Researcher: The target is heat shock protein 15 from Gammaproteobacteria. Its site combines a helix with neighbouring strands and loops, and the binder is an antibody Fv.

Target sequence: MESVRIDSWLWAARFFKTRTLAKNAIEGGKIHIDGNRTKASKAVQSGQTVTISKGTEHFEVVVRGLSNKRGPAKVAQTLYEETTESVAKREMNSEQRKLARAAAAAPDHKPSKKERRDIQRFKRDNLE

Starting binder: VH: QVQLQESGPGLVKPSETLSLTCTVSGFTEPVLVWHWVRQAPGKGLEWLGVIASTGRSVYNTPFTSRLTISVDTSKNQFSLKLSSVTAADTAVYYCARFFDKVLDHWGQGTLVTVSS VL: EIVLTQSPDFQSVTPKEKVTITCRASQSYGNNLHWYQQKPDQSPKLLIKHISTLESGIPSRFSGSGSGTDFTLTINSLEAEDAATYYCQQYYASRITFGQGTKLEIK

Predicted structure:
Amino acid sequence: MESVRIDSWLWAARFFKTRTLAKNAIEGGKIHIDGNRTKASKAVQSGQTVTISKGTEHFEVVVRGLSNKRGPAKVAQTLYEETTESVAKREMNSEQRKLARAAAAAPDHKPSKKERRDIQRFKRDNLE
Amino acid sequence: QVQLQESGPGLVKPSETLSLTCTVSGFTEPVLVWHWVRQAPGKGLEWLGVIASTGRSVYNTPFTSRLTISVDTSKNQFSLKLSSVTAADTAVYYCARFFDKVLDHWGQGTLVTVSS
Amino acid sequence: EIVLTQSPDFQSVTPKEKVTITCRASQSYGNNLHWYQQKPDQSPKLLIKHISTLESGIPSRFSGSGSGTDFTLTINSLEAEDAATYYCQQYYASRITFGQGTKLEIK
């Protein structure tokens, strides 16, 4: 089994455009392996859970392949499997940002009937 | 008041399909992920599977051929169907909310008996 | 596949004594190990999350510890209402595994 550094793996999996960006994210505490902060040089293993905070996106993925080579996106996607909660949370957050942007885009324009319906559904679904 | 409530027939004949619905209310944040867990009389907890609001599901391996979990987000409901049941499927069935890697809210459970 | 093995399966205990329940995982996958309490004819109730964090409203006599594959639930000075079955639970890759349970009864 080949040893692959977490910074190289993150780049190969296309979570960051460069290894330097991956390293900076690791040093900034944006990357955890099995719930623990990590160093850029730490080897990653198949079956470990990696969490990635990247801008407004938060990913939780299980390592399924090891590579220090950055291939096309289809190949990069084979290196991990995102958890069901992570996918659902990202989709909800994306919808929230989309609705907030639509509500703000026309300060002199009242939301359309559909937009109001979407905003009300969003608020209702987010009650706590 | 946060509530999860299981509902469905309490008696199912062998070889037929067990069908349950969980109705969710009272949460102020959207519930994104739900699990089904069962407990045979006198036995421990057994995880059946999980579904996300996206419709994506994962099933416990022994159940992959018999189990279907589905969600209707417009009704805040999710459902379980277990086909080809036997007496071994007699259990209390629980739905539970998944948050921060734990099952922090559970329904009261519903007993399903498989008997001819 | 993760298998969680609890010990003991059953224990008869005296009030005010210290009780220790163990949970051993077949593999180590981070800190997503949790403890639940189930009283007769009730749903399970979350006690401790992420190995050692007490859930809100749970008495301080409960504590959790461990690392790697070995985890412990401790009840300091047992109360009569602590008679219940206790389960450890691990989360990994969208899947959940429960231990077989430990039943505590009061002498």

How do they meet?

Modeller: All structures and binding effects here are computed, with none measured in a laboratory. Numbering runs sequentially along each chain. Heavy-chain Lys101 forms salt bridges with target Glu60 and Glu85, and heavy-chain Arg56 with target Glu81. Heavy-chain Val33 and Phe98 rest against target Glu85, while light-chain Tyr92 and Ser94 hydrogen-bond to the target backbone at Gly47 and Thr84, respectively. Each design is compared with the best so far, the reference.

Researcher: What happens with tyrosine in place of heavy-chain Glu29 in CDR-H1, and glutamate in place of heavy-chain Phe98 in CDR-H3?

Modeller: Predicted binding is greatly reduced. Glu29 only grazes the target's tail, whereas Phe98 lies against target Glu85. The variant has no reliable pose. A glutamate beside Glu85 might be repelled, but neither mutation is tested alone.

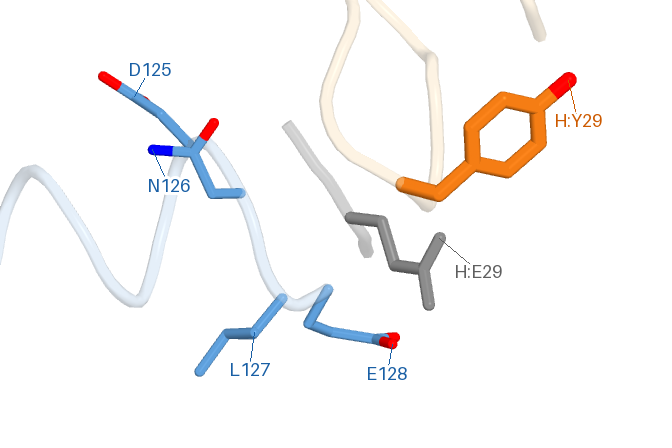
Tyrosine (orange) in place of heavy-chain Glu29 (gray), with target Asp125, Asn126, Leu127 and Glu128 (blue). The close-ups each come from a single predicted structure, whose polar contacts are dashed; only those that persist from model to model count as bonds in the text.

Researcher: And lysine in place of heavy-chain Val58, in CDR-H2?

Modeller: Computed binding goes up. Valine hardly reaches target Thr84, but the longer, positive lysine forms a salt bridge with target Glu81, a likely source of the gain. The pose shifts: heavy-chain Arg56 trades its backbone bond at target Glu82 for contact with Val87, and heavy-chain Thr54 and light-chain Tyr91 gain hydrogen bonds to target Glu91 and Glu85, respectively. This becomes the reference.

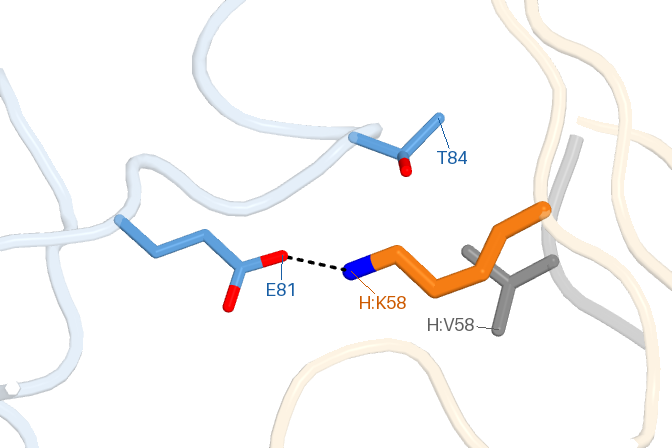
Lysine in place of heavy-chain Val58, with target Glu81 and Thr84.

Researcher: What about tyrosine in place of light-chain Arg95, in CDR-L3?

Modeller: It is predicted to weaken binding. Neither residue touches the target consistently, so direct contacts don't explain it, although heavy-chain Thr54 loses its bond to target Glu91. Removing positive charge near an acidic surface may matter. Arg95 stays.

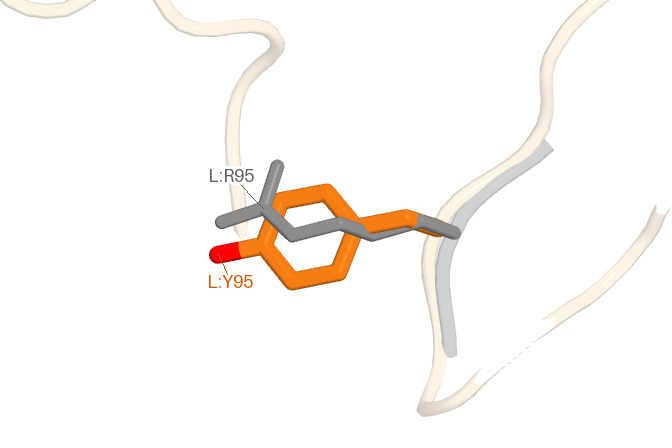
Tyrosine in place of light-chain Arg95, with no target residue near enough to draw.

Researcher: Leucine in place of heavy-chain Val33 in CDR-H1, with valine in place of heavy-chain Thr54 in CDR-H2?

Modeller: Predicted binding is essentially unchanged. Leucine reaches target Thr84 as well as Glu85. Valine still touches target Glu91 but lacks the hydroxyl that bonded to it, and light-chain Tyr91 loses hold of target Glu85. Gains and losses may cancel, and neither mutation is kept.

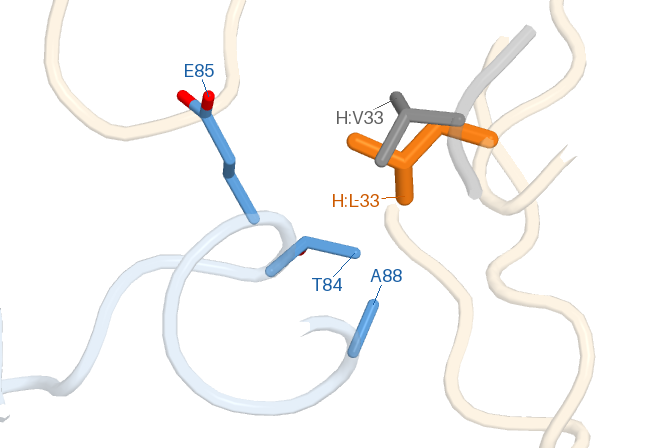
Leucine in place of heavy-chain Val33, with target Thr84, Glu85 and Ala88.

Researcher: In light-chain CDR-L3, what about leucine in place of Tyr92 and lysine in place of Ala93?

Modeller: The predicted effect is strongly negative. In the reference, Tyr92 bonds to the backbone of target Gly47, and Ala93 sits just within reach of target Val62 and Arg64. Lysine might crowd or repel that arginine, but without a dependable pose this is conjecture.

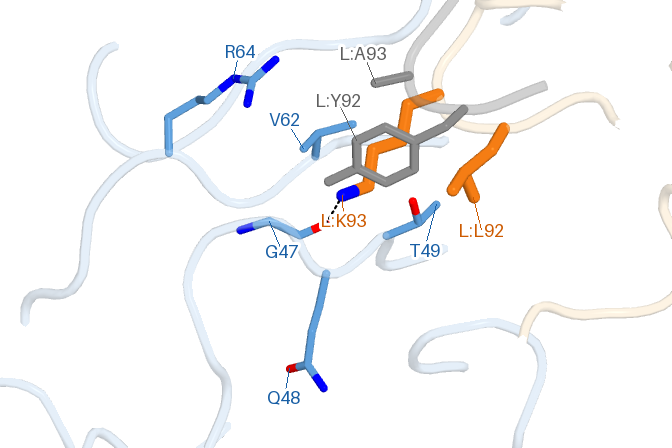
Leucine and lysine in place of light-chain Tyr92 and Ala93, with target Gly47, Val62 and Arg64.

Researcher: Isoleucine in place of heavy-chain Val33, plus tryptophan in place of light-chain Ile96 in CDR-L3?

Modeller: Computed binding goes down sharply. Val33 normally meets target Glu85, while Ile96 has no lasting target contact. Both mutations add bulk and could disturb the loops, but the new arrangement is uncertain.

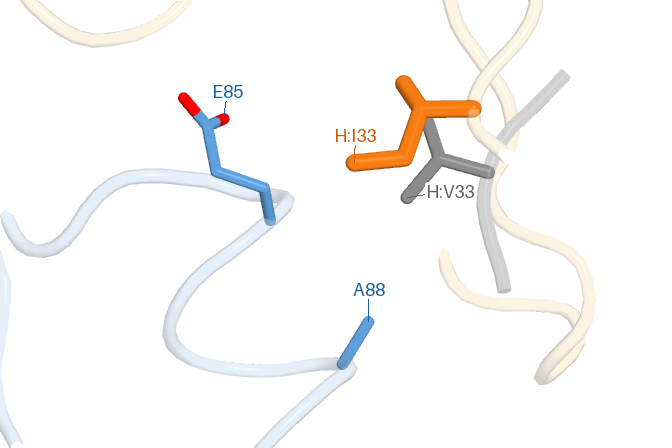
Isoleucine in place of heavy-chain Val33, with target Glu85 and Ala88.

Researcher: In heavy-chain CDR-H2, threonine in place of Val50 and arginine in place of Lys58?

Modeller: The pair is predicted to impair binding severely. Val50 brushes target Thr84, and Lys58 pairs with target Glu81. Although the mutations preserve size at one position and charge at the other, no trustworthy pose emerges to explain the loss.

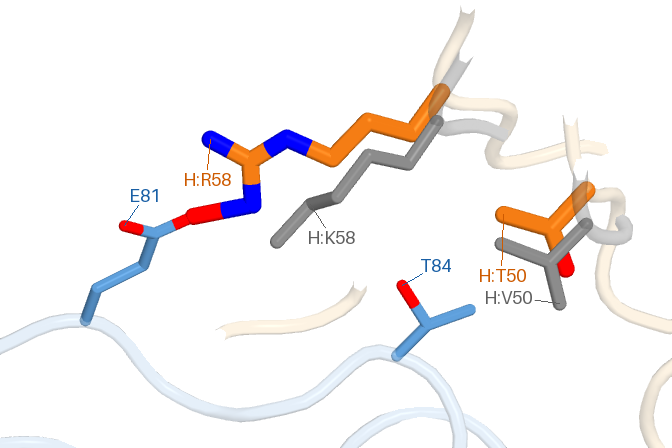
Threonine and arginine in place of heavy-chain Val50 and Lys58, with target Glu81 and Thr84.

Researcher: Glutamate in place of heavy-chain Thr28 in CDR-H1, with threonine in place of light-chain Ser94?

Modeller: Predicted binding is much reduced. Thr28 skims target Glu128, and Ser94 bonds to the backbone of target Thr84. Charge repulsion or an awkward extra methyl group could be responsible, though the variant cannot be placed reliably.

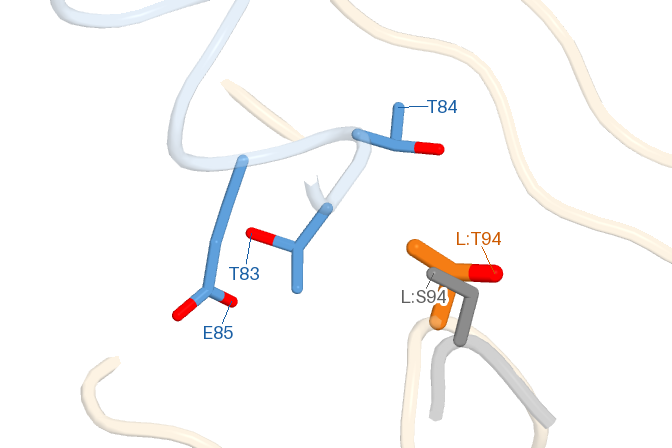
Threonine in place of light-chain Ser94, with target Thr83, Thr84 and Glu85.

Researcher: How does glutamine in place of heavy-chain Val33 fare?

Modeller: The predicted effect is negative. Glutamine keeps contact with target Glu85 and adds Thr84, but heavy-chain Leu32 leaves target Ala88, and light-chain Tyr91 leaves target Glu85. The longer side chain may gain its contact at its neighbours' expense.

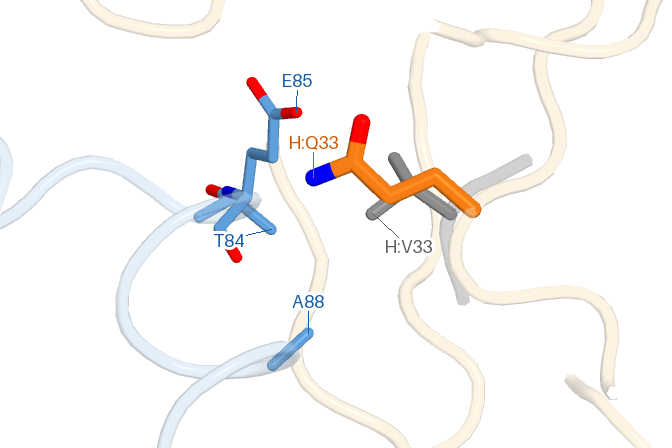
Glutamine in place of heavy-chain Val33, with target Thr84, Glu85 and Ala88.

Researcher: Aspartate in place of heavy-chain Arg56 in CDR-H2, and phenylalanine in place of light-chain Ser94?

Modeller: Together they are predicted to weaken binding greatly. Arg56 lies against target Val87, and Ser94 bonds to target Thr84; their replacements' contacts are unresolved. Aspartate brings negative charge toward an acidic patch, and phenylalanine replaces a small hydroxyl with a large ring, so either could contribute.

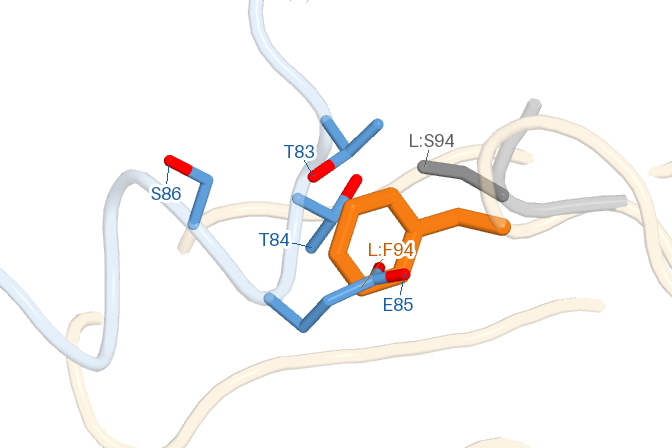
Phenylalanine in place of light-chain Ser94, overlaid on the reference pose, with target Thr83, Thr84, Glu85 and Ser86.

Researcher: In heavy-chain CDR-H2, arginine in place of both Ala52 and Lys58?

Modeller: Computed binding goes down steeply. Ala52 lightly touches target Thr84 and Ala88, where arginine may not fit. With no credible pose, the fate of the salt bridge to target Glu81 is unknown.

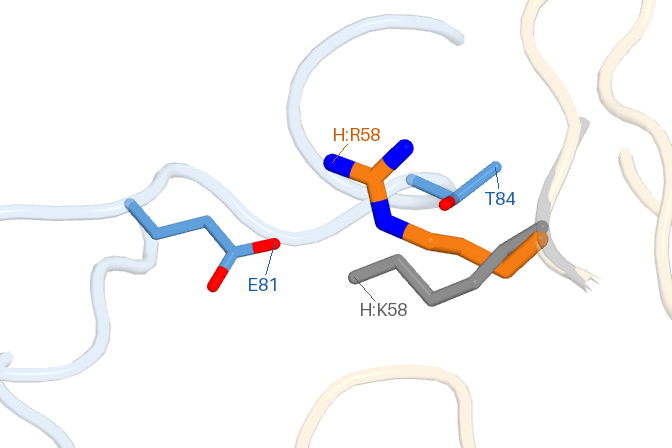
Arginine in place of heavy-chain Lys58, with target Glu81 and Thr84.

Researcher: And arginine in place of heavy-chain Lys58 alone?

Modeller: Predicted binding is reduced. Arginine keeps the bridge to target Glu81 and adds a backbone bond at Glu82. However, heavy-chain Leu32 loses target Ala88, Lys89 and Met92, which new contacts nearby may not offset. The loss is milder than in either paired design with this arginine, suggesting that the partner mutations added harm.

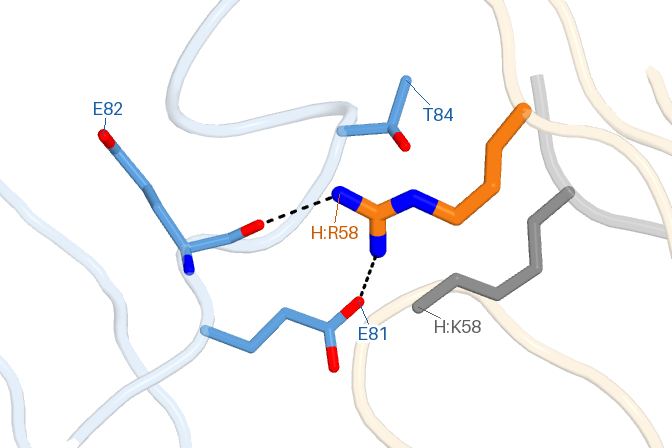
Arginine in place of heavy-chain Lys58, with target Glu81, Glu82 and Thr84.

Researcher: What about tyrosine in place of heavy-chain Arg56?

Modeller: It is predicted to strengthen binding. Where arginine rests on target Val87, tyrosine covers both Thr84 and Val87 and hydrogen-bonds to the backbone of Glu82. Its ring and hydroxyl seem to suit this mix of methyl groups and exposed backbone. Heavy-chain Val50 also settles against target Thr84, though heavy-chain Thr54 loses its bond to target Glu91. Tyr56 joins Lys58 in the reference.

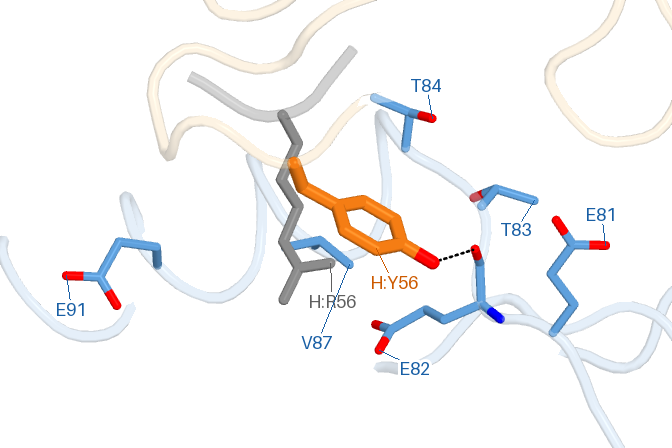
Tyrosine in place of heavy-chain Arg56, with target Glu82, Thr84 and Val87.

Researcher: Leucine in place of heavy-chain Val33, with asparagine in place of heavy-chain Tyr56?

Modeller: The predicted effect is large and negative. Leucine touches target Glu85 as valine does. Asparagine bonds to target Glu91 but gives up tyrosine's contacts with Glu82, Thr84 and Val87. Heavy-chain Val50, Lys58 and Phe98 also lose packing, so the new bond appears to be poor compensation.

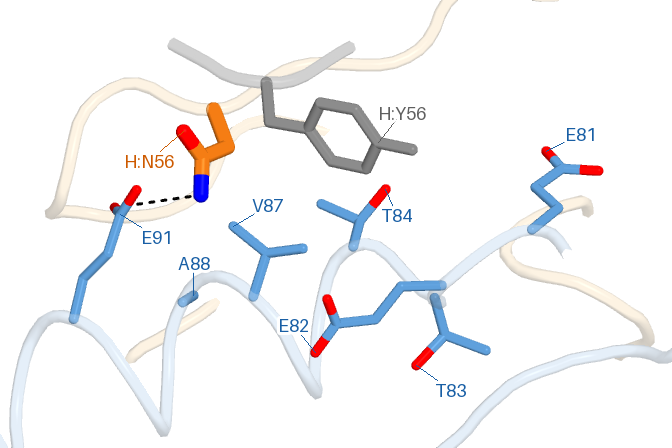
Asparagine in place of heavy-chain Tyr56, with target Glu82, Thr84, Val87 and Glu91.

Researcher: And leucine in place of heavy-chain Val33 by itself?

Modeller: Computed binding goes down. Contact with target Glu85 persists, but heavy-chain Tyr56 and Lys58 lose their backbone bonds to target Glu82, despite gains elsewhere. The extra bulk may nudge the interface. This smaller loss suggests that asparagine contributed to the previous one.

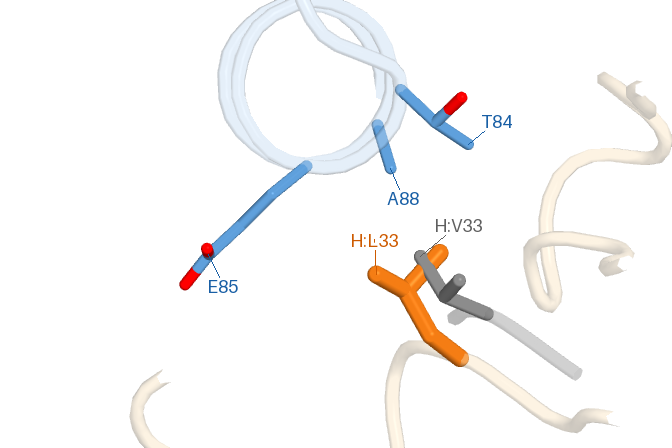
Leucine in place of heavy-chain Val33, with target Thr84, Glu85 and Ala88.

Researcher: In light-chain CDR-L3, leucine in place of Tyr91 and serine in place of Tyr92?

Modeller: Predicted binding is improved. Leucine gives up Tyr91's packing and hydrogen bond with target Glu85, while serine exchanges the backbone bond at target Gly47 for a hydrogen bond to Arg64. The pose shifts: heavy-chain Val31 meets target Met92, and heavy-chain Thr54 engages target Ala88 and Glu91, while heavy-chain Leu32 loses helix contacts and Tyr56 its backbone bond. Smaller side chains may let the binder settle differently, but neither mutation can be credited alone. Both enter the reference.

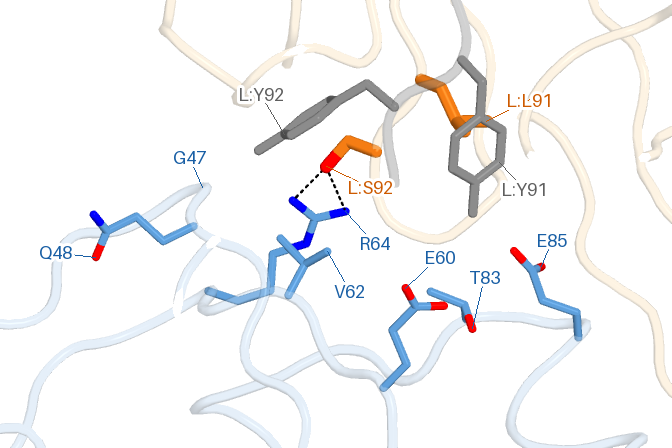
Leucine and serine in place of light-chain Tyr91 and Tyr92, with target Gly47, Arg64 and Glu85.

Researcher: What about valine in place of heavy-chain Lys58, restoring the starting residue?

Modeller: That is predicted to impair binding. The salt bridge to target Glu81 and backbone bond to Glu82 give way to a faint touch on Thr84. Lysine apparently still matters in the shifted pose, and it stays.

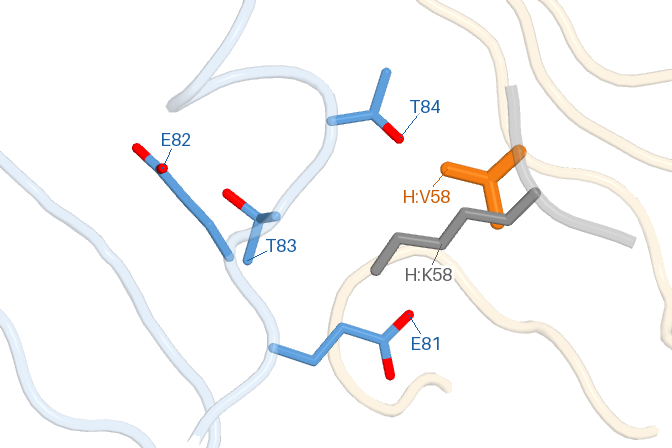
Valine in place of heavy-chain Lys58, with target Glu81, Glu82 and Thr84.

Researcher: Which design is best overall?

Modeller: The one carrying heavy-chain Tyr56 and Lys58 with light-chain Leu91 and Ser92. Predicted binding is greatly improved over the start, and the interface is modelled with confidence.

Its sequence: VH: QVQLQESGPGLVKPSETLSLTCTVSGFTEPVLVWHWVRQAPGKGLEWLGVIASTGYSKYNTPFTSRLTISVDTSKNQFSLKLSSVTAADTAVYYCARFFDKVLDHWGQGTLVTVSS VL: EIVLTQSPDFQSVTPKEKVTITCRASQSYGNNLHWYQQKPDQSPKLLIKHISTLESGIPSRFSGSGSGTDFTLTINSLEAEDAATYYCQQLSASRITFGQGTKLEIK

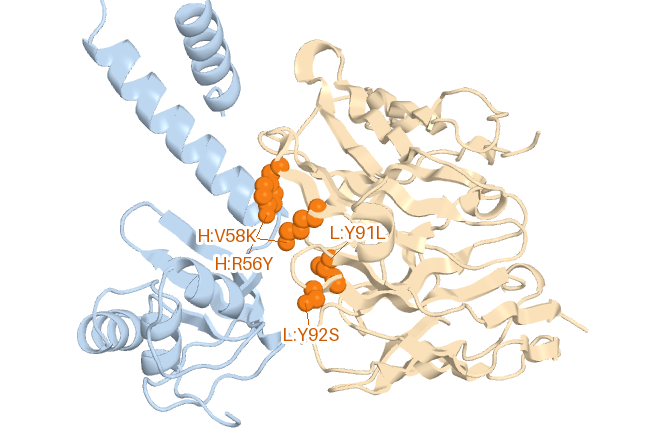
The whole final complex, with the target pale blue, the binder pale orange and side chains that differ from the start as orange spheres.

Researcher: What does this target want from a binder?

Modeller: The predictions favor positive side chains facing its glutamates: heavy-chain Lys58 and light-chain Arg95 at target Glu81, and heavy-chain Lys101 at target Glu60 and Glu85. Shape also counts, since lysine outperforms arginine at heavy-chain position 58, and tyrosine does so at position 56, over target Thr84 and Val87.

They favor compact heavy-chain Val33 alongside Phe98 against target Glu85. In the light chain, they favor Leu91 and Ser92 as a pair, with serine bonding to target Arg64, and retain small Ala93 and Ser94 close to the target.

They argue against enlarging heavy-chain Val33 or removing the charge of heavy-chain Lys58 or light-chain Arg95. New acidic residues, and bulk at heavy-chain position 52 or light-chain positions 93, 94 and 96, also look best avoided, though that evidence comes only from paired mutations.